The target is the prevent-host-death protein from Curtobacterium.

Target sequence: MTRRDGKPLVLTTKERSDDDEAVLDIAAQLIAAVTVNEHLPLHDRLAIPYPWLKMLSRADQQQFAREIVDVARGSFSLRQPRRLLLEMQAWRNSAEAIAAGWETTEPELLDEPVVVEKP

Starting nanobody, numbered sequentially along its chain: QVQLQESGGGLVQAGGSLRLSCATSTHISSLKNVAWFRQAPGKEREFVAVLRVDYGTTDYANSVKNRFTISRDNAKNTVYLQMNSLKPEDTAVYYCAARKTFPSSRYPELYDNWGQGTQVTVSS

The predicted pose of the binder on its target:
Amino acid sequence: MTRRDGKPLVLTTKERSDDDEAVLDIAAQLIAAVTVNEHLPLHDRLAIPYPWLKMLSRADQQQFAREIVDVARGSFSLRQPRRLLLEMQAWRNSAEAIAAGWETTEPELLDEPVVVEKP
Amino acid sequence: QVQLQESGGGLVQAGGSLRLSCATSTHISSLKNVAWFRQAPGKEREFVAVLRVDYGTTDYANSVKNRFTISRDNAKNTVYLQMNSLKPEDTAVYYCAARKTFPSSRYPELYDNWGQGTQVTVSS
């Protein structure tokens, strides 16, 4: 479709538009975390917008800080923001599953089931 | 690079059980996530189960919850998928996959290391 000023328009799905919005929000939060509270380690700064990080070990929090910035850089450089979205979802979902397994006393209340039984 | 090799597939009657094995070329402690995926003919590869190695926690697809159990044997560098109460819709090629980073995912795109697959066929 073409507008009156001659510039083309792009037709897209609601899902893709929502994903693009989510990726922009993540990028803004990462930029803010890198540039604000520079007296704190990056993983502590990232725990402000992503408080679920506190459910993870310190080593995993530090790994998140290193890896998510690199994923973002690569994803935007290649214009493939889906990878960033999926990685952030994976980090959040994994942290929530660990928290649910750690505090599970009424499993039917959890959105994503976690098996607490050990081999 | 990490090499993964599945085994233990075969033909089994509905209601039966089968145990799949995923042998890894490295110590399991060097992997963060080991997952099982499956692919039926004409369908997309779908998530089955994941073991988060460092935390000892697991997650399962709703379709296999309470029927499948993922476990490990560190001495043998092997991850298992115990499949009970098998149904014809469980018929698929089963793949082992691994990540060296913490976050697990239900999306195959995030897994770097894959096995060749083992066929499971469940007859009615």

Nothing here rests on a binding measurement: structures and outcomes alike are predictions.

## Variant 1: positions 52 and 106

With R52F/R106Y, predicted affinity rises. In the binder's CDR2 loop, R52 only grazes target A97, whereas phenylalanine lies against S94, A97 and I98, a largely nonpolar helical patch that plausibly suits a ring better than a charge. In CDR3, Y106 meets target N93. The binder repositions, and its R99 loses a salt bridge to target E87. Neither substitution can be credited alone, and both enter the working design.

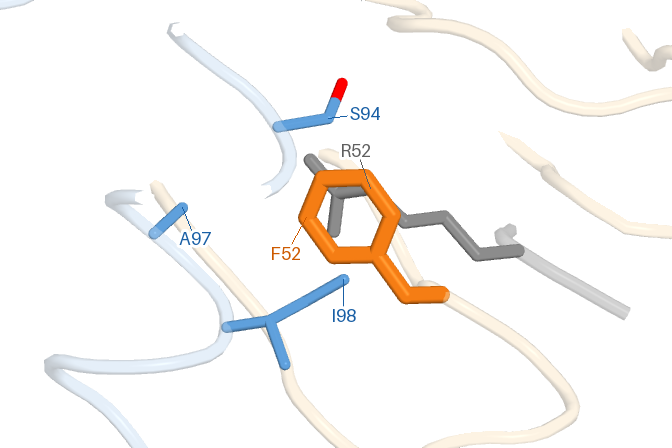
R52F beside target S94, A97 and I98, with the old side chain gray, the new one orange and target residues blue. In every panel, a dashed line is a polar contact in that particular model; the text goes by what most predictions agree on, which may be fewer bonds.

## Variant 2: positions 52, 103 and 107

Predicted affinity falls with F52R/P103V/Y107I. The restored arginine hydrogen-bonds to target S94 but gives up A97 and I98. In CDR3, V103 keeps contact with target W91, while I107 trades the tyrosine's partners, target L86, Q89, A90 and N93, for V71, R83 and E87. Lost aromatic packing may contribute, and the working design is unchanged.

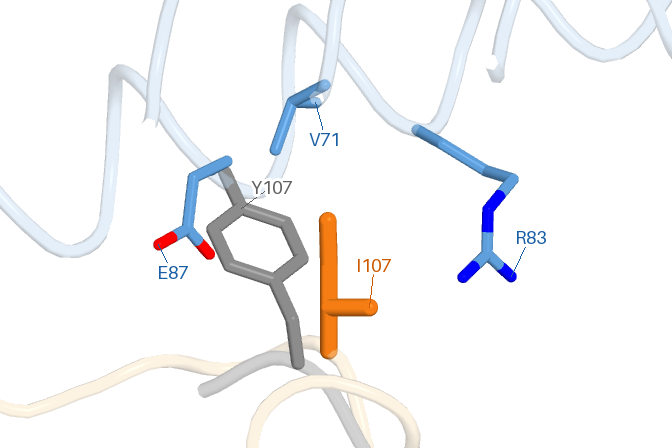
Y107I near target V71, R83 and E87, with the old binder overlaid on the new pose.

## Variant 3: positions 55 and 57

Y55F/T57N makes predicted affinity fall sharply and is discarded. In CDR2, Y55 rests against target L56 and I98 and hydrogen-bonds to target D60 and the backbone of target S57, while binder T57 makes only glancing contact. The variant cannot be placed reliably, but phenylalanine lacks the tyrosine hydroxyl, so lost hydrogen bonding is a reasonable suspect.

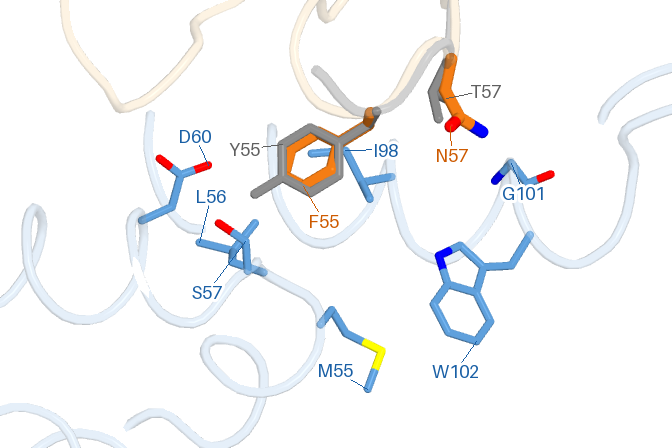
Y55F/T57N overlaid on the earlier pose, near target L56, S57, D60 and I98.

## Variant 4: positions 104 and 107

S104W/Y107N leaves predicted affinity about level. W104 keeps a backbone hydrogen bond to target S94 and adds packing against S94 and A97, while N107 has no lasting partner in place of the tyrosine's. A gain at one CDR3 site may offset a loss at the other. Neither substitution is kept.

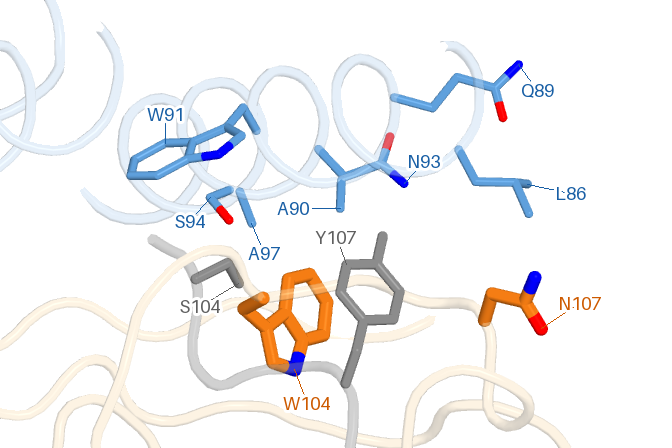
S104W/Y107N with target L86, Q89, A90, N93, S94 and A97.

## Variant 5: positions 59, 107 and 110

Under D59E/Y107K/L110D, predicted affinity falls steeply. In the working design, which stands, D59 of CDR2 touches target A97, and Y107 and L110 of CDR3 both cover target L86. No dependable pose emerges, but placing charges against that leucine would probably carry a cost in stripping them of water.

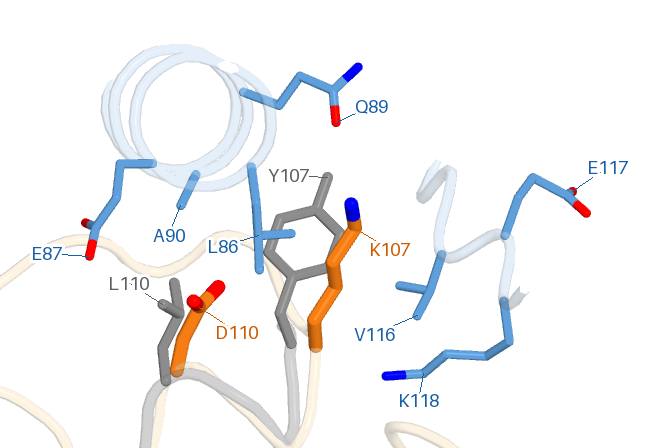
Y107K and L110D overlaid on the earlier pose, near target L86, E87, Q89 and A90.

## Variant 6: positions 32 and 52

K32R/F52A lowers predicted affinity and is set aside. At position 32 in CDR1, arginine preserves lysine's salt bridge to target D60. A52, however, makes no stable contact where the ring covered target S94, A97 and I98, so the truncation is the likelier cause.

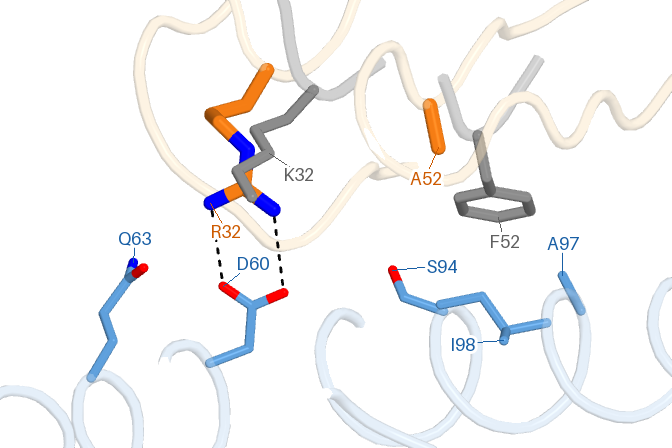
K32R/F52A with target D60, S94, A97 and I98.

## Variant 7: positions 102 and 103

Predicted affinity rises with F102Y/P103M. Binder residue 102 leaves target L56, D60, S94 and I98 for Q63 and E67, while staying against W91. M103 contacts target W91 and S94, where proline contacted A90 and W91, and binder R99 regains its salt bridge to target E87. Exchanging rigid proline for flexible, nonpolar methionine may let CDR3 settle more comfortably around the target tryptophan. Both substitutions join the working design.

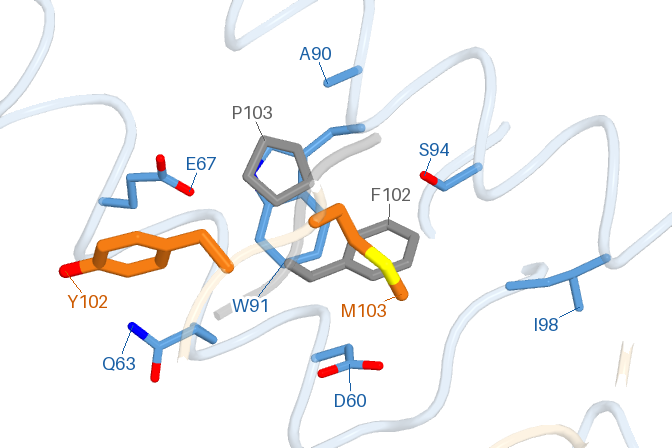
F102Y/P103M near target Q63, E67, W91 and S94, with the old binder overlaid on the new pose.

## Variant 8: positions 52 and 110

F52P/L110I brings a large fall in predicted affinity and is not retained. The variant's placement is uncertain. Proline removes the ring that covers target S94, A97 and I98 and could distort CDR2. Isoleucine branches closer to the backbone than leucine and may fit less well against target R83, L86 and E87.

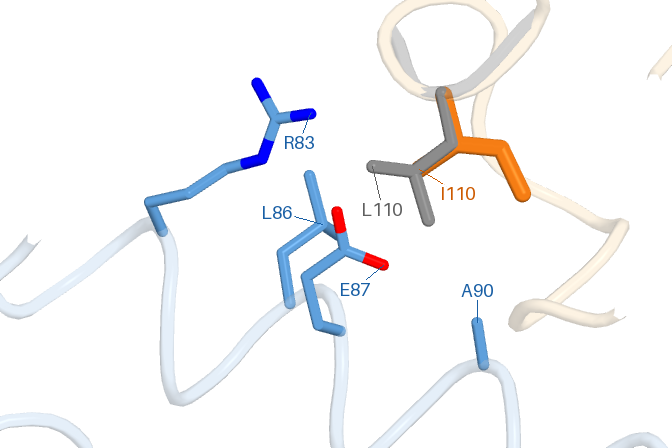
L110I overlaid on the earlier pose, near target R83, L86, E87 and A90.

## Variant 9: positions 54 and 101

Predicted affinity hardly moves with D54S/T101S. Serine at 54 removes a CDR2 negative charge near target D60, and at 101 in CDR3 either side chain only brushes target Q63. The apparent repulsion between the aspartates therefore seems to cost little. The working design keeps D54 and T101.

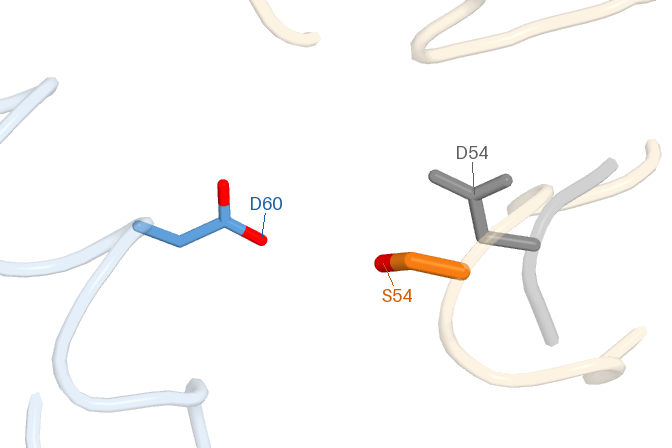
D54S beside target D60.

## Variant 10: positions 99 and 105

With R99Q/S105R, predicted affinity falls markedly. Although near the like-charged target R83, binder R99 forms salt bridges with target E67 and E87, which neutral glutamine cannot reproduce. Binder S105 sits against target A90, where arginine may be too bulky. Without a trustworthy pose both explanations remain inferences, and the pair is dropped.

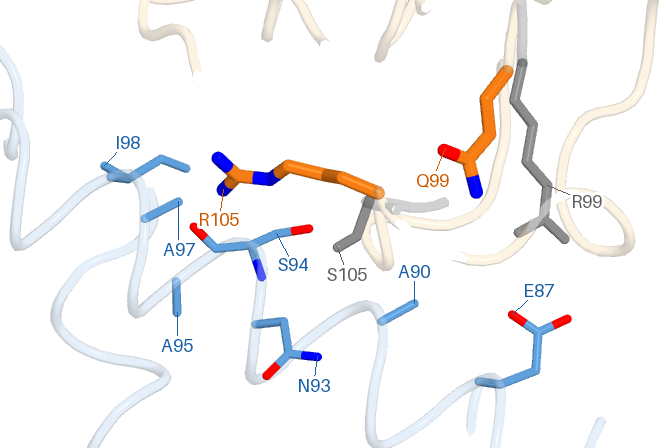
R99Q/S105R overlaid on the earlier pose, near target E87, A90, N93 and S94.

## Variant 11: positions 106 and 110

Y106S/L110R sends predicted affinity far down and is rejected. S106 loses the tyrosine's contact with target N93. R110 gains a salt bridge to target E87 but leaves R83 and L86, and binder Y55 loses a hydrogen bond to target S57 as the binder moves. The new ion pair apparently cannot repay these losses.

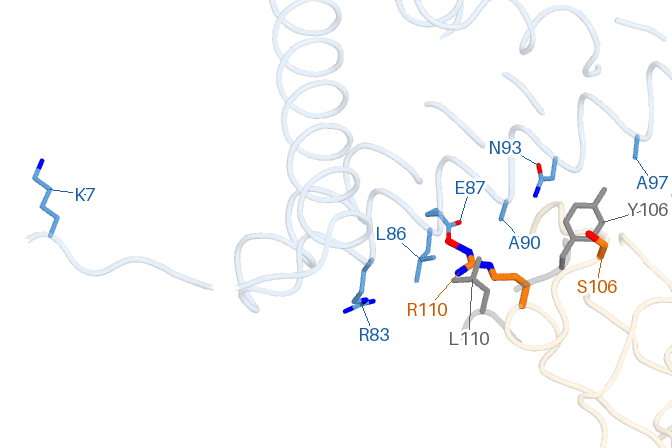
Y106S/L110R with target R83, L86, E87, A90 and N93.

## Variant 12: aromatics at 106 and 110

Predicted affinity falls heavily with Y106W/L110Y, so the working design stands. Both side chains grow, residue 106 beside target N93 and residue 110 beside target R83, L86 and E87. No reliable structure shows the consequence, though the result fits a preference for leucine's particular shape at 110.

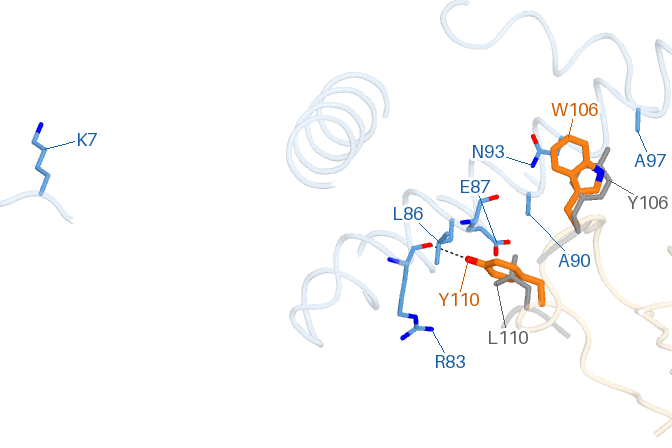
Y106W/L110Y with target R83, L86, E87 and N93.

## Variant 13: positions 32 and 55

K32R/Y55L produces a steep fall in predicted affinity and is abandoned. Its binding mode is unresolved. Since R32 kept the salt bridge to target D60 in variant 6, suspicion rests more on L55, whose side chain cannot supply the tyrosine's hydrogen bonds to target S57 and D60.

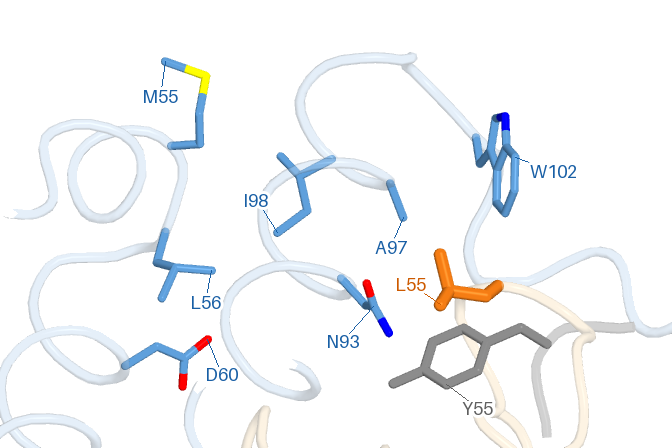
Y55L near target L56, D60 and I98.

## Variant 14: positions 103 and 105

After M103V/S105Y, predicted affinity is much lower. The shorter V103 still touches target W91 but no longer S94, and Y105 lies against target N93 and A97 instead of A90. In the altered pose, binder R99 loses its salt bridge to target E87, and binder Y55 a hydrogen bond to target S57. A local change in bulk thus seems to unsettle other parts of the interface. Neither substitution is adopted.

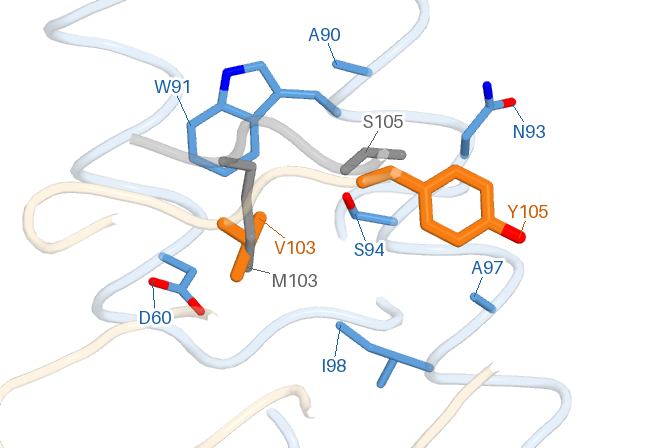
M103V/S105Y with target A90, W91, N93, S94 and A97.

## Variant 15: positions 55 and 110

Predicted affinity falls greatly with Y55V/L110I, which is also discarded. Valine offers neither the ring that meets target L56 and I98 nor a hydroxyl for target S57 and D60, and isoleucine changes the shape presented to target L86. With no credible pose, their effects cannot be separated.

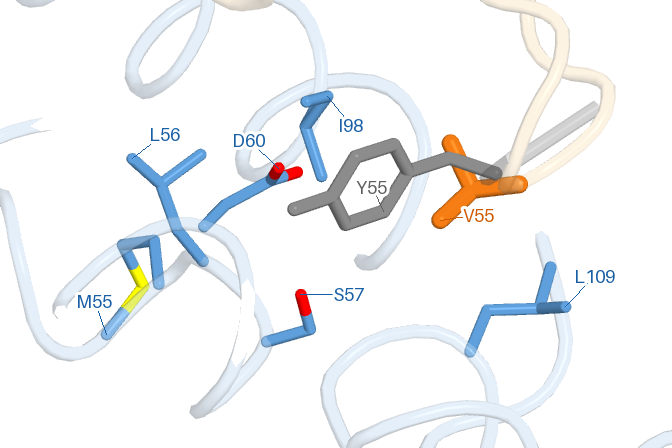
Y55V overlaid on the earlier pose, near target L56, S57, D60 and I98.

## Variant 16: positions 52, 104 and 110

F52W/S104Y/L110I causes a sharp fall in predicted affinity, and the working design is retained. The complex cannot be modelled with confidence. Tryptophan may be too large for target S94, A97 and I98, but L110I also appears in other large losses. Bulk at binder position 104, where serine only skims target A90, is a weaker suspect because variant 4 tolerated tryptophan there.

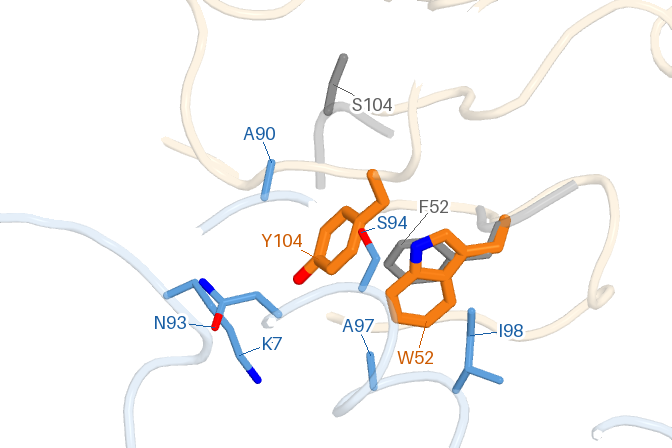
F52W and S104Y overlaid on the earlier pose, near target A90, S94, A97 and I98.

## Variant 17: positions 57, 102 and 106

With T57S/Y102F/Y106R, predicted affinity rises. Binder S57 keeps threonine's contact with target I98. F102 lies against target E67 and V71, leaving Q63 and W91, and the nonpolar valine may suit a ring without a hydroxyl. R106 scarcely reaches target N93, which now hydrogen-bonds to binder S105 instead of Y107. These contacts single out no one cause, and all three substitutions enter the working design.

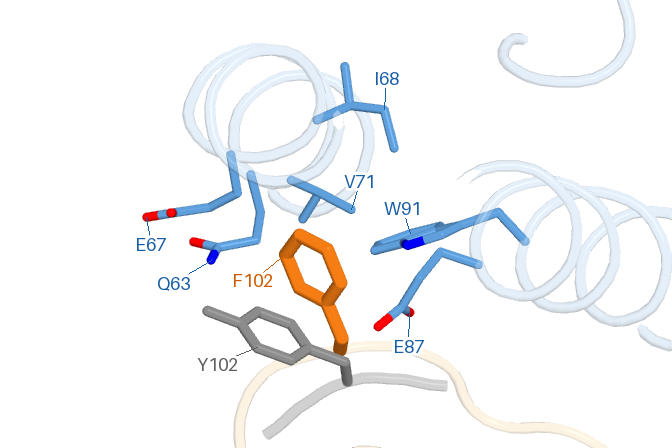
Y102F with target Q63, E67, V71 and W91.

## Variant 18: positions 101 and 102

T101S/F102Y leaves predicted affinity essentially unchanged. S101 gains a backbone hydrogen bond to target Q63, while Y102 keeps target E67 but loses V71. The effects may cancel, or both may be small. Neither substitution is carried forward.

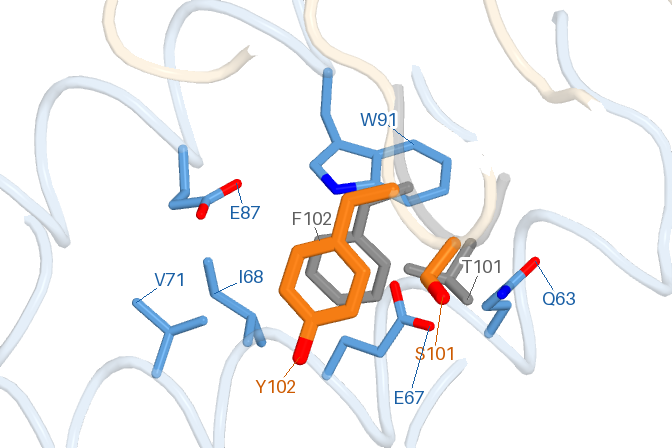
T101S/F102Y with target Q63, E67 and V71.

## What the target wants

The best design is variant 17, with a confidently modelled interface and predicted affinity far above that of the start. Because positions 102 and 106 revert, its net substitutions are R52F/T57S/P103M.

Final sequence: QVQLQESGGGLVQAGGSLRLSCATSTHISSLKNVAWFRQAPGKEREFVAVLFVDYGSTDYANSVKNRFTISRDNAKNTVYLQMNSLKPEDTAVYYCAARKTFMSSRYPELYDNWGQGTQVTVSS

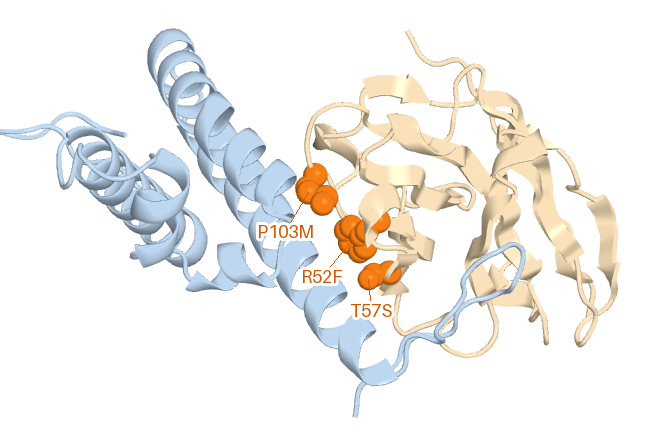
The final complex, with the target pale blue, the binder pale orange and side chains that differ from the start as orange spheres.

Every variant combines substitutions, so preferences at single positions are inferred. In CDR2, the predictions favor phenylalanine at 52 against target S94, A97 and I98, and tyrosine at 55, which combines ring packing with hydrogen bonds to target S57 and D60. In CDR3, they favor flexible, nonpolar methionine at 103 against target W91 and S94, a small polar residue at 105 near target A90 and N93, and leucine at 110 against target R83, L86 and E87. Positive charges at binder positions 32 and 99 pair with target D60 and E87, respectively. Either phenylalanine or tyrosine serves at 102, and serine is tolerated at 54 and 101.

The predictions disfavor variants that replace binder F52, Y55 or L110, even with close chemical relatives, and those that enlarge S105 while neutralizing R99 or shortening M103. A new salt bridge or hydrogen bond appears to be a poor trade when it displaces well-fitted packing.